User: The target is a PqqD family protein from Sphingomonadaceae.

Target sequence: MAISSSSIVVPGRDVVSCDLDGDAVLLDLDRSRYFKLNRVGAHIWTELGNRATVGDLRRSVMESFDVDPDRCVRDIDNLLSALSASGLIKIDDVPAA

Starting minibinder sequence: SFMSKAERMVAPLRSELRKAGLEEKASAALAKILEELKAEEAEEAANGKSNGSLYTEFDLSGVNQ

Model: All structures and binding effects here are computational predictions, not experimental measurements.

User: The first round is A20L, in the binder's first helix. The starting design has no reliable pose, so A20 has no known partner. Is binding predicted to be lost?

Model: No, the prediction is about unchanged. Leucine offers more hydrophobic surface, but the binder still finds no definite placement. The starting design remains the running best.

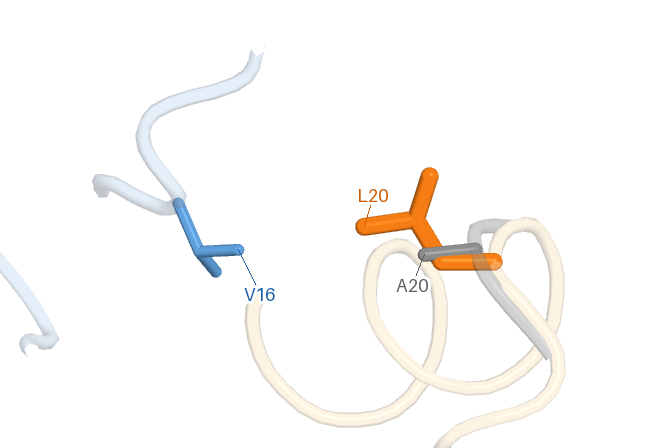
A20L near target V16, with the old binder laid onto the new pose, the old side chain gray, the new one orange and target residues blue. Dashes in these pictures mark polar contacts in a single prediction; the text goes by what most predictions agree on, which may be fewer bonds.

User: If E16K were made in the same helix, where E16 also has no defined contacts, would predicted binding suffer?

Model: No, it would hold steady. Reversing the charge leaves the pose unresolved, and the edit is dropped.

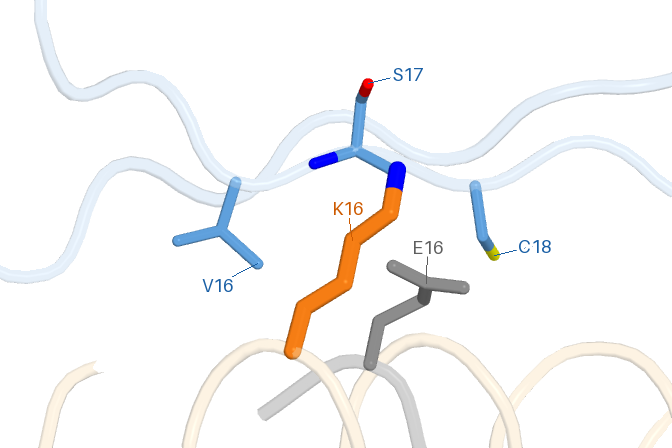
E16K with target V16, S17 and C18.

User: Binder L37, in the second helix, has no established partner either. Is the effect of L37F on predicted affinity positive, negative or null?

Model: Null. An aromatic ring here does not settle the binder on the target, so leucine stays.

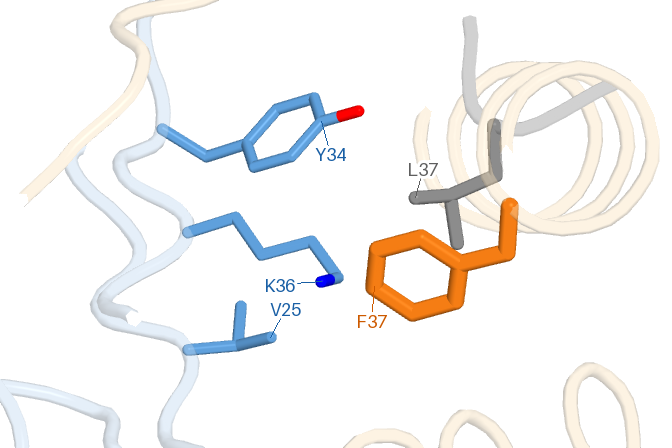
L37F with target V25, Y34 and K36.

User: N51T changes a binder loop residue with no known contacts. Is it harmful or helpful to the modelled complex?

Model: Neither; it is roughly neutral. One small polar side chain replaces another, the pose stays uncertain, and the edit is not kept.

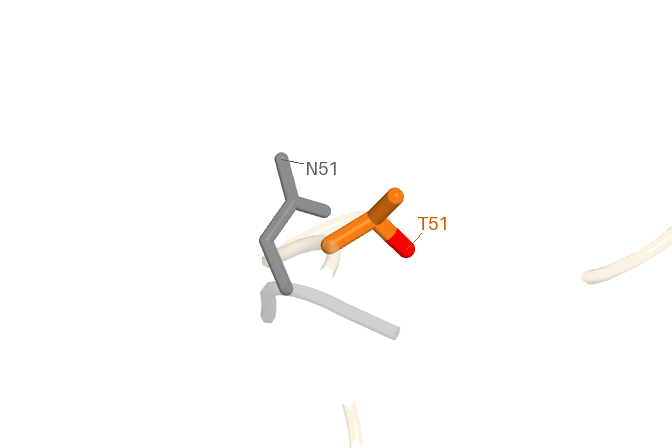
N51T, with no target residue close enough to draw.

User: Back in the first helix, binder M9 has no dependable contacts. Is the M9I variant a stronger predicted binder than the running best?

Model: No, equivalent. The isoleucine does rest against target L20, a plausible hydrophobic pairing, but that brings no clear gain. Methionine stays.

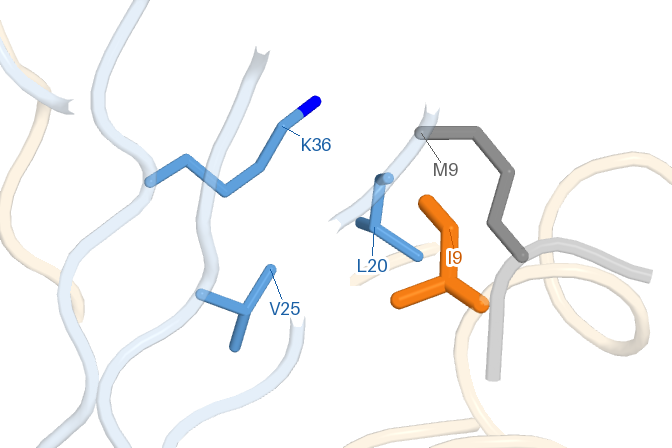
M9I with target L20, V25 and K36.

User: Y55W enlarges a ring on the binder's strand, where Y55 has no assigned partner so far. Is the variant predicted to be stronger or weaker?

Model: Neither, about on par with the running best, so it is set aside. With both poses uncertain, this says little about which ring the site prefers.

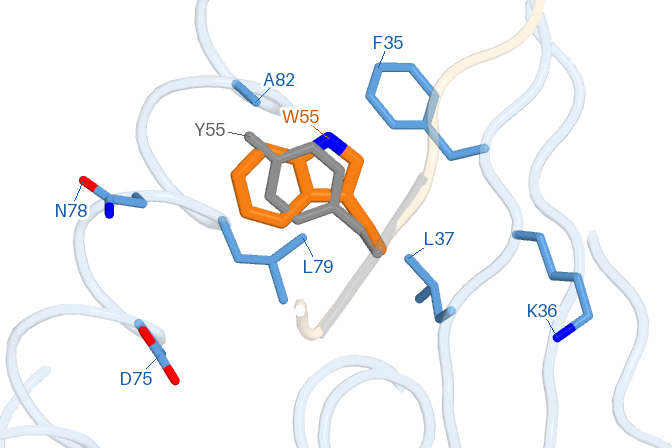
Y55W with target F35, L37, L79 and A82.

User: On the same strand, binder F58 has no defined contacts. Is predicted binding lost with F58Y?

Model: No, it is gained, and F58Y enters the running best. The binder now has a credible pose: Y58 lies against target Y34, and their backbones hydrogen-bond as paired strands do. The added hydroxyl may suit a partly exposed position, but these contacts do not explain why it matters so much.

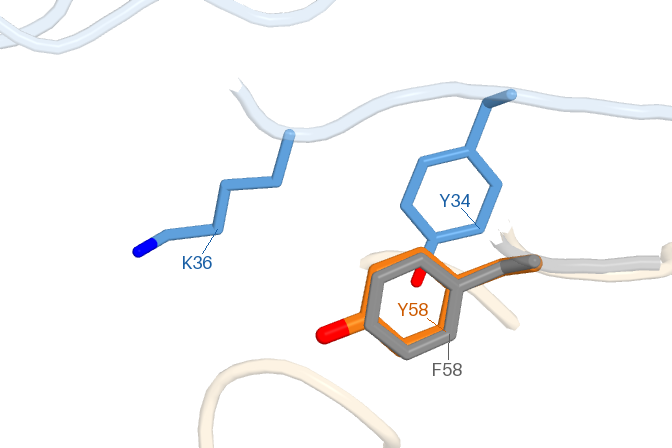
F58Y with target Y34 and K36.

User: In this pose, binder Y55 sits against target F35, L37, L79 and A82. Binder E57 touches target F35, forms a salt bridge with R33 and hydrogen-bonds to S86. With Y55V+E57D, would predicted binding suffer?

Model: Yes, it would, and the pose becomes unreliable. Valine probably underfills the hydrophobic patch, and aspartate may fall short of its polar partners. Either could be responsible, and both are discarded.

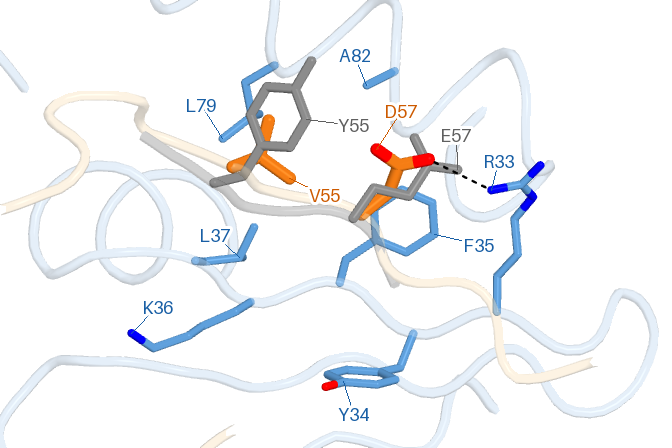
Y55V+E57D with target R33, F35, L37, L79 and A82.

User: Binder I33, in the second helix, touches target Y34. Binder L60, just past the strand, lies against target S32, R33 and Y34 and shares a backbone hydrogen bond with S32. Is the predicted effect of I33K+L60F positive, negative or null?

Model: Negative, so neither edit is kept. The binder no longer docks convincingly. A charge and a bulkier ring may each disturb the packing around target Y34, though their effects cannot be separated.

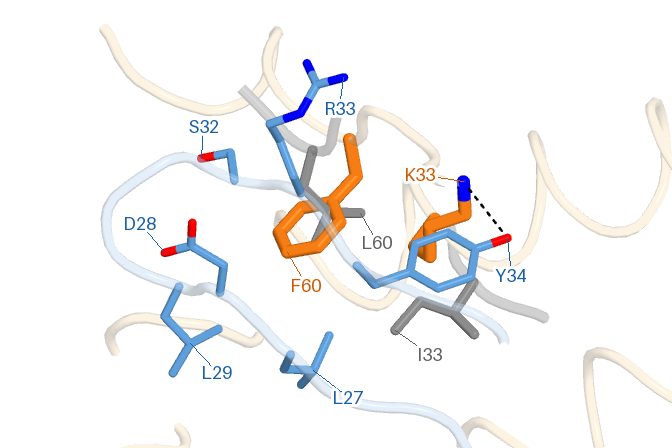
I33K+L60F with target L27, S32, R33 and Y34.

User: Binder S27, in the second helix, makes no lasting contact with the target. Is S27E harmful or helpful in the prediction?

Model: Neither, and serine stays. Glutamate finds no partner either, probably because the position lies away from the interface. Binder E36 loses its packing on target Y34, and binder L60 on target R33, at no evident cost.

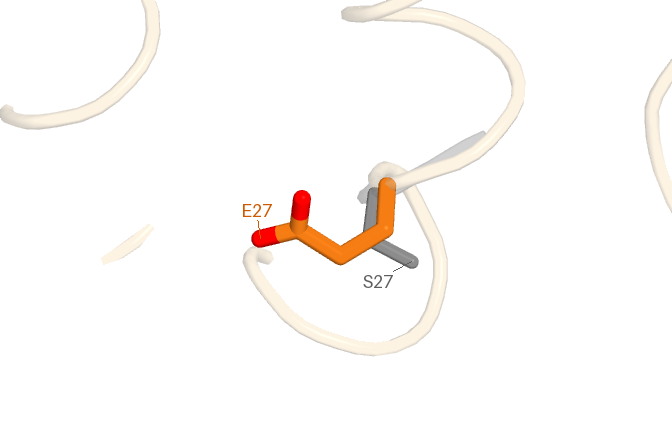
S27E, with no target residue near enough to show.

User: Binder E36, also in that helix, touches and hydrogen-bonds to target Y34. Is the E36M variant a stronger predicted binder than the running best?

Model: No, equivalent, so it is not adopted. Methionine has no persistent target contact, and binder L60 slips off target R33. Meanwhile binder M9 reaches target K36, binder E16 meets target C18, and binder D59 forms a salt bridge with target R33. These gains may offset the losses.

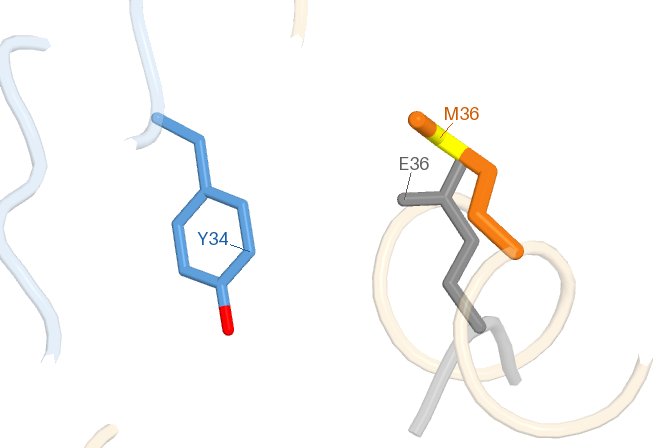
E36M with target Y34.

User: Binder L54, just before the strand, nestles among target V40, D75, I76 and L79, with a backbone hydrogen bond to N38. Is L54H predicted to be stronger or weaker than the running best?

Model: Weaker, with no trustworthy pose left. This mostly hydrophobic pocket between target helices probably suits a flexible aliphatic side chain better than a flat, polar ring. Leucine stays.

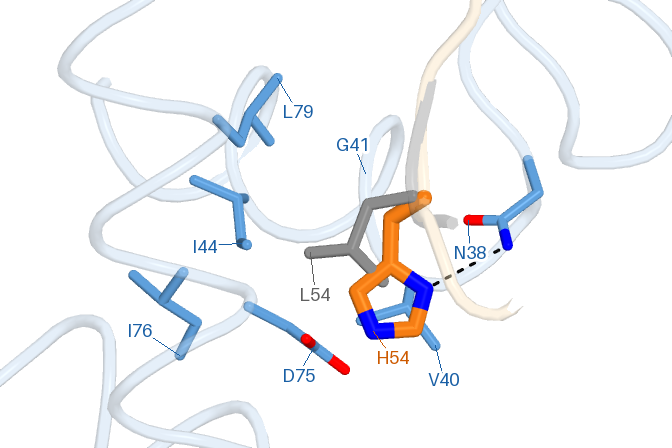
L54H with target N38, V40, D75, I76 and L79.

User: E57F replaces the binder glutamate that contacts target R33, F35 and S86. Is predicted binding lost?

Model: Yes, it declines, and the placement becomes uncertain. Phenylalanine can form neither the salt bridge to target R33 nor the hydrogen bond to S86, which likely outweighs any extra packing. The edit is rejected.

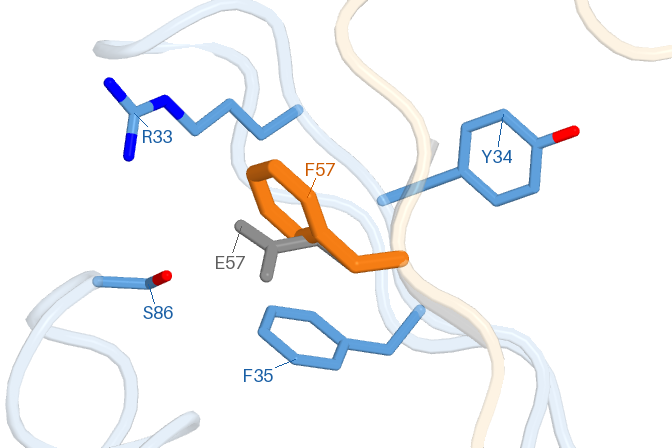
E57F with target R33, Y34, F35 and S86.

User: L54Y+Y58P changes both the binder leucine in the pocket by target V40 and the binder tyrosine paired with target Y34. Would predicted binding suffer?

Model: Yes, it would, and no dependable pose remains. Tyrosine may fit the pocket poorly, as histidine seems to, while proline lacks the backbone NH used in strand pairing. The blame cannot be divided, and neither is carried forward.

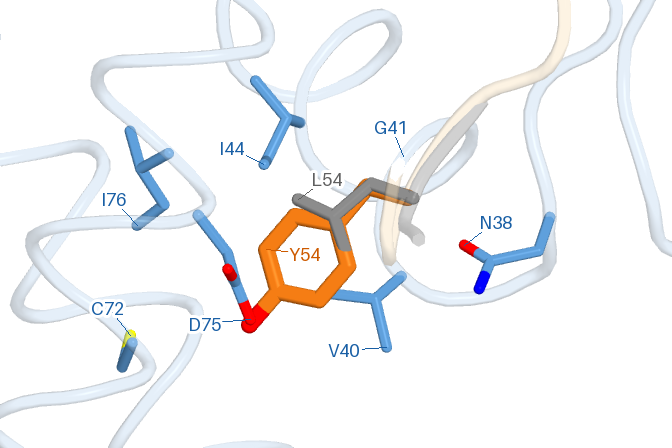
L54Y with target N38, V40, I44, D75 and I76.

User: E36D shortens the binder glutamate that touches and hydrogen-bonds to target Y34. Is the effect on predicted affinity positive, negative or null?

Model: Positive, and E36D joins F58Y in the running best. Aspartate makes the same contacts, so they do not explain the gain. A shorter side chain may hold the hydrogen bond with less loss of freedom, though methionine's neutral result suggests the bond is not essential.

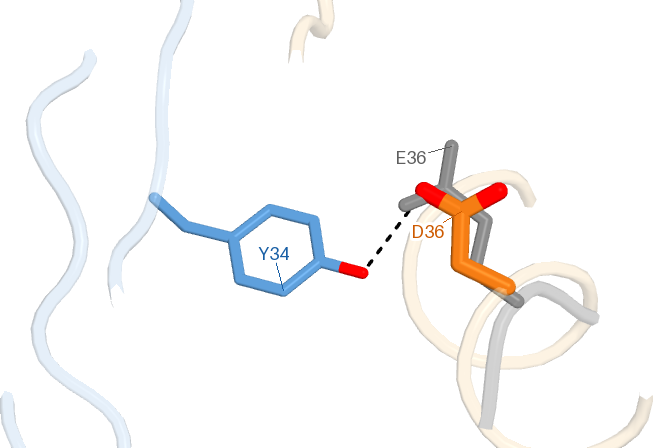
E36D with target Y34.

User: Binder A20 has no stable contact in the current pose, while binder E40, in the second helix, lies against target K36 and forms a salt bridge with it. Is A20L+E40I harmful or helpful to the modelled complex?

Model: Helpful, and both edits enter the running best. Binder L20 reaches target D14, while binder I40 only grazes target K36, and binder L22 leaves target L29. The salt bridge is evidently dispensable here. Added hydrophobic surface may help, but neither edit can take the credit: A20L was neutral alone, though in a design without a settled pose.

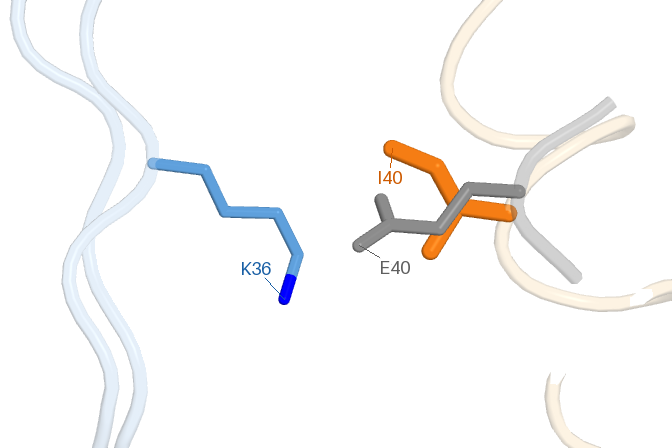
E40I with target K36.

User: Binder P12, in the first helix, touches target C18. Is the P12L variant a stronger predicted binder than the running best?

Model: Yes, far stronger, and it becomes the running best. Leucine covers both target C18 and L20, and binder K5 gains contact with target D21. The likely benefit is twofold: leucine buries more hydrophobic surface, and removing proline restores a backbone NH that can steady the helix.

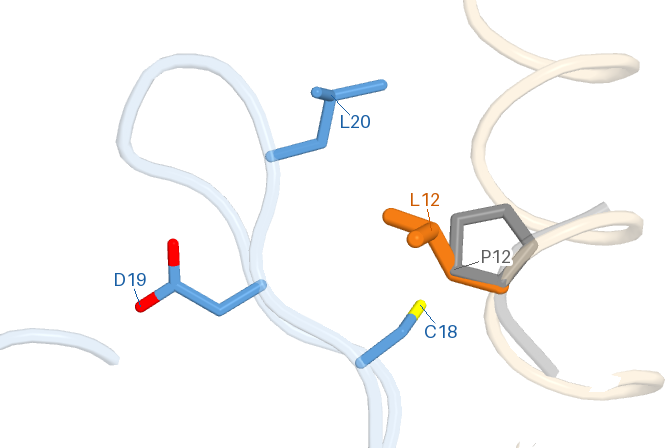
P12L with target C18, D19 and L20.

User: Binder M9 now spreads across target C18, L20, D23, A24 and V25. Is M9E predicted to be stronger or weaker than the running best?

Model: Weaker, so methionine stays. Glutamate keeps only target L20, and binder K5 loses target L20, D21 and its salt bridge to D23. New contacts from binder L20 to target V16 and binder K25 to target L29 do not compensate. A negative charge probably sits badly on a hydrophobic patch bordered by aspartates, whereas nonpolar isoleucine was neutral in the starting design.

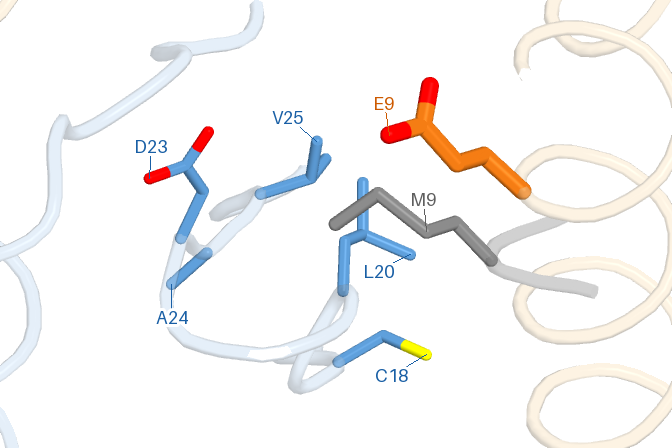
M9E with target C18, L20, D23, A24 and V25.

User: Binder Y58 pairs its backbone with target Y34 and now lies against both Y34 and K36. Is predicted binding lost with Y58I?

Model: Yes, it declines sharply, and tyrosine stays. Isoleucine keeps the backbone bond and the contact with target Y34, but misses K36. Binder I40 also leaves target K36, and binder L20 leaves target D14, while binder M9, L22 and I33 pick up target D19, L29 and L27, respectively. Strand pairing alone seems insufficient. Since phenylalanine also did worse, tyrosine's reach and polar tip may both count.

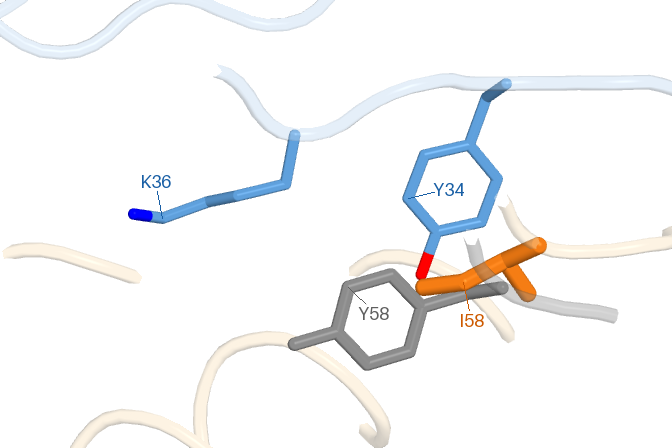
Y58I with target Y34 and K36.

User: Which design is best overall?

Model: The one carrying P12L+A20L+E36D+E40I+F58Y. It is predicted to bind far better than the start, with a confidently modelled interface.

Final sequence: SFMSKAERMVALLRSELRKLGLEEKASAALAKILEDLKAIEAEEAANGKSNGSLYTEYDLSGVNQ

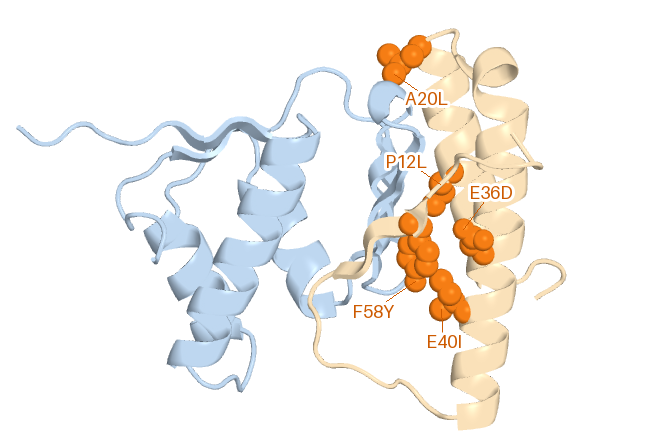
The whole final complex, with the target pale blue, the binder pale orange and side chains that differ from the start as orange spheres.

User: What does this target want from a binder?

Model: The predictions favor an extended segment running along target S32 to N38, held by backbone hydrogen bonds from binder positions 53, 54, 56, 58 and 60. Along it, they favor leucine at 54 for the pocket between target helices, glutamate at 57 beside target R33, and tyrosine at 58 over target Y34 and K36. Binder Y55 covers target F35, L79 and A82, and binder I33 and L60 flank target Y34, though the evidence for these side chains comes mainly from paired edits.

They also favor an unbroken first helix with hydrophobic residues at binder 9 and 12, covering target C18, L20 and V25. At the edge of that patch, binder K5 and R8 form salt bridges with target D23 and D21. In the second helix, aspartate is preferred at 36, and isoleucine at 40 helps only as far as is known in company with leucine at 20.

The predictions argue against proline at binder 12, a negative charge at 9, a polar ring at 54, a hydrophobic ring in place of the acid at 57, and giving up the tyrosine at 58.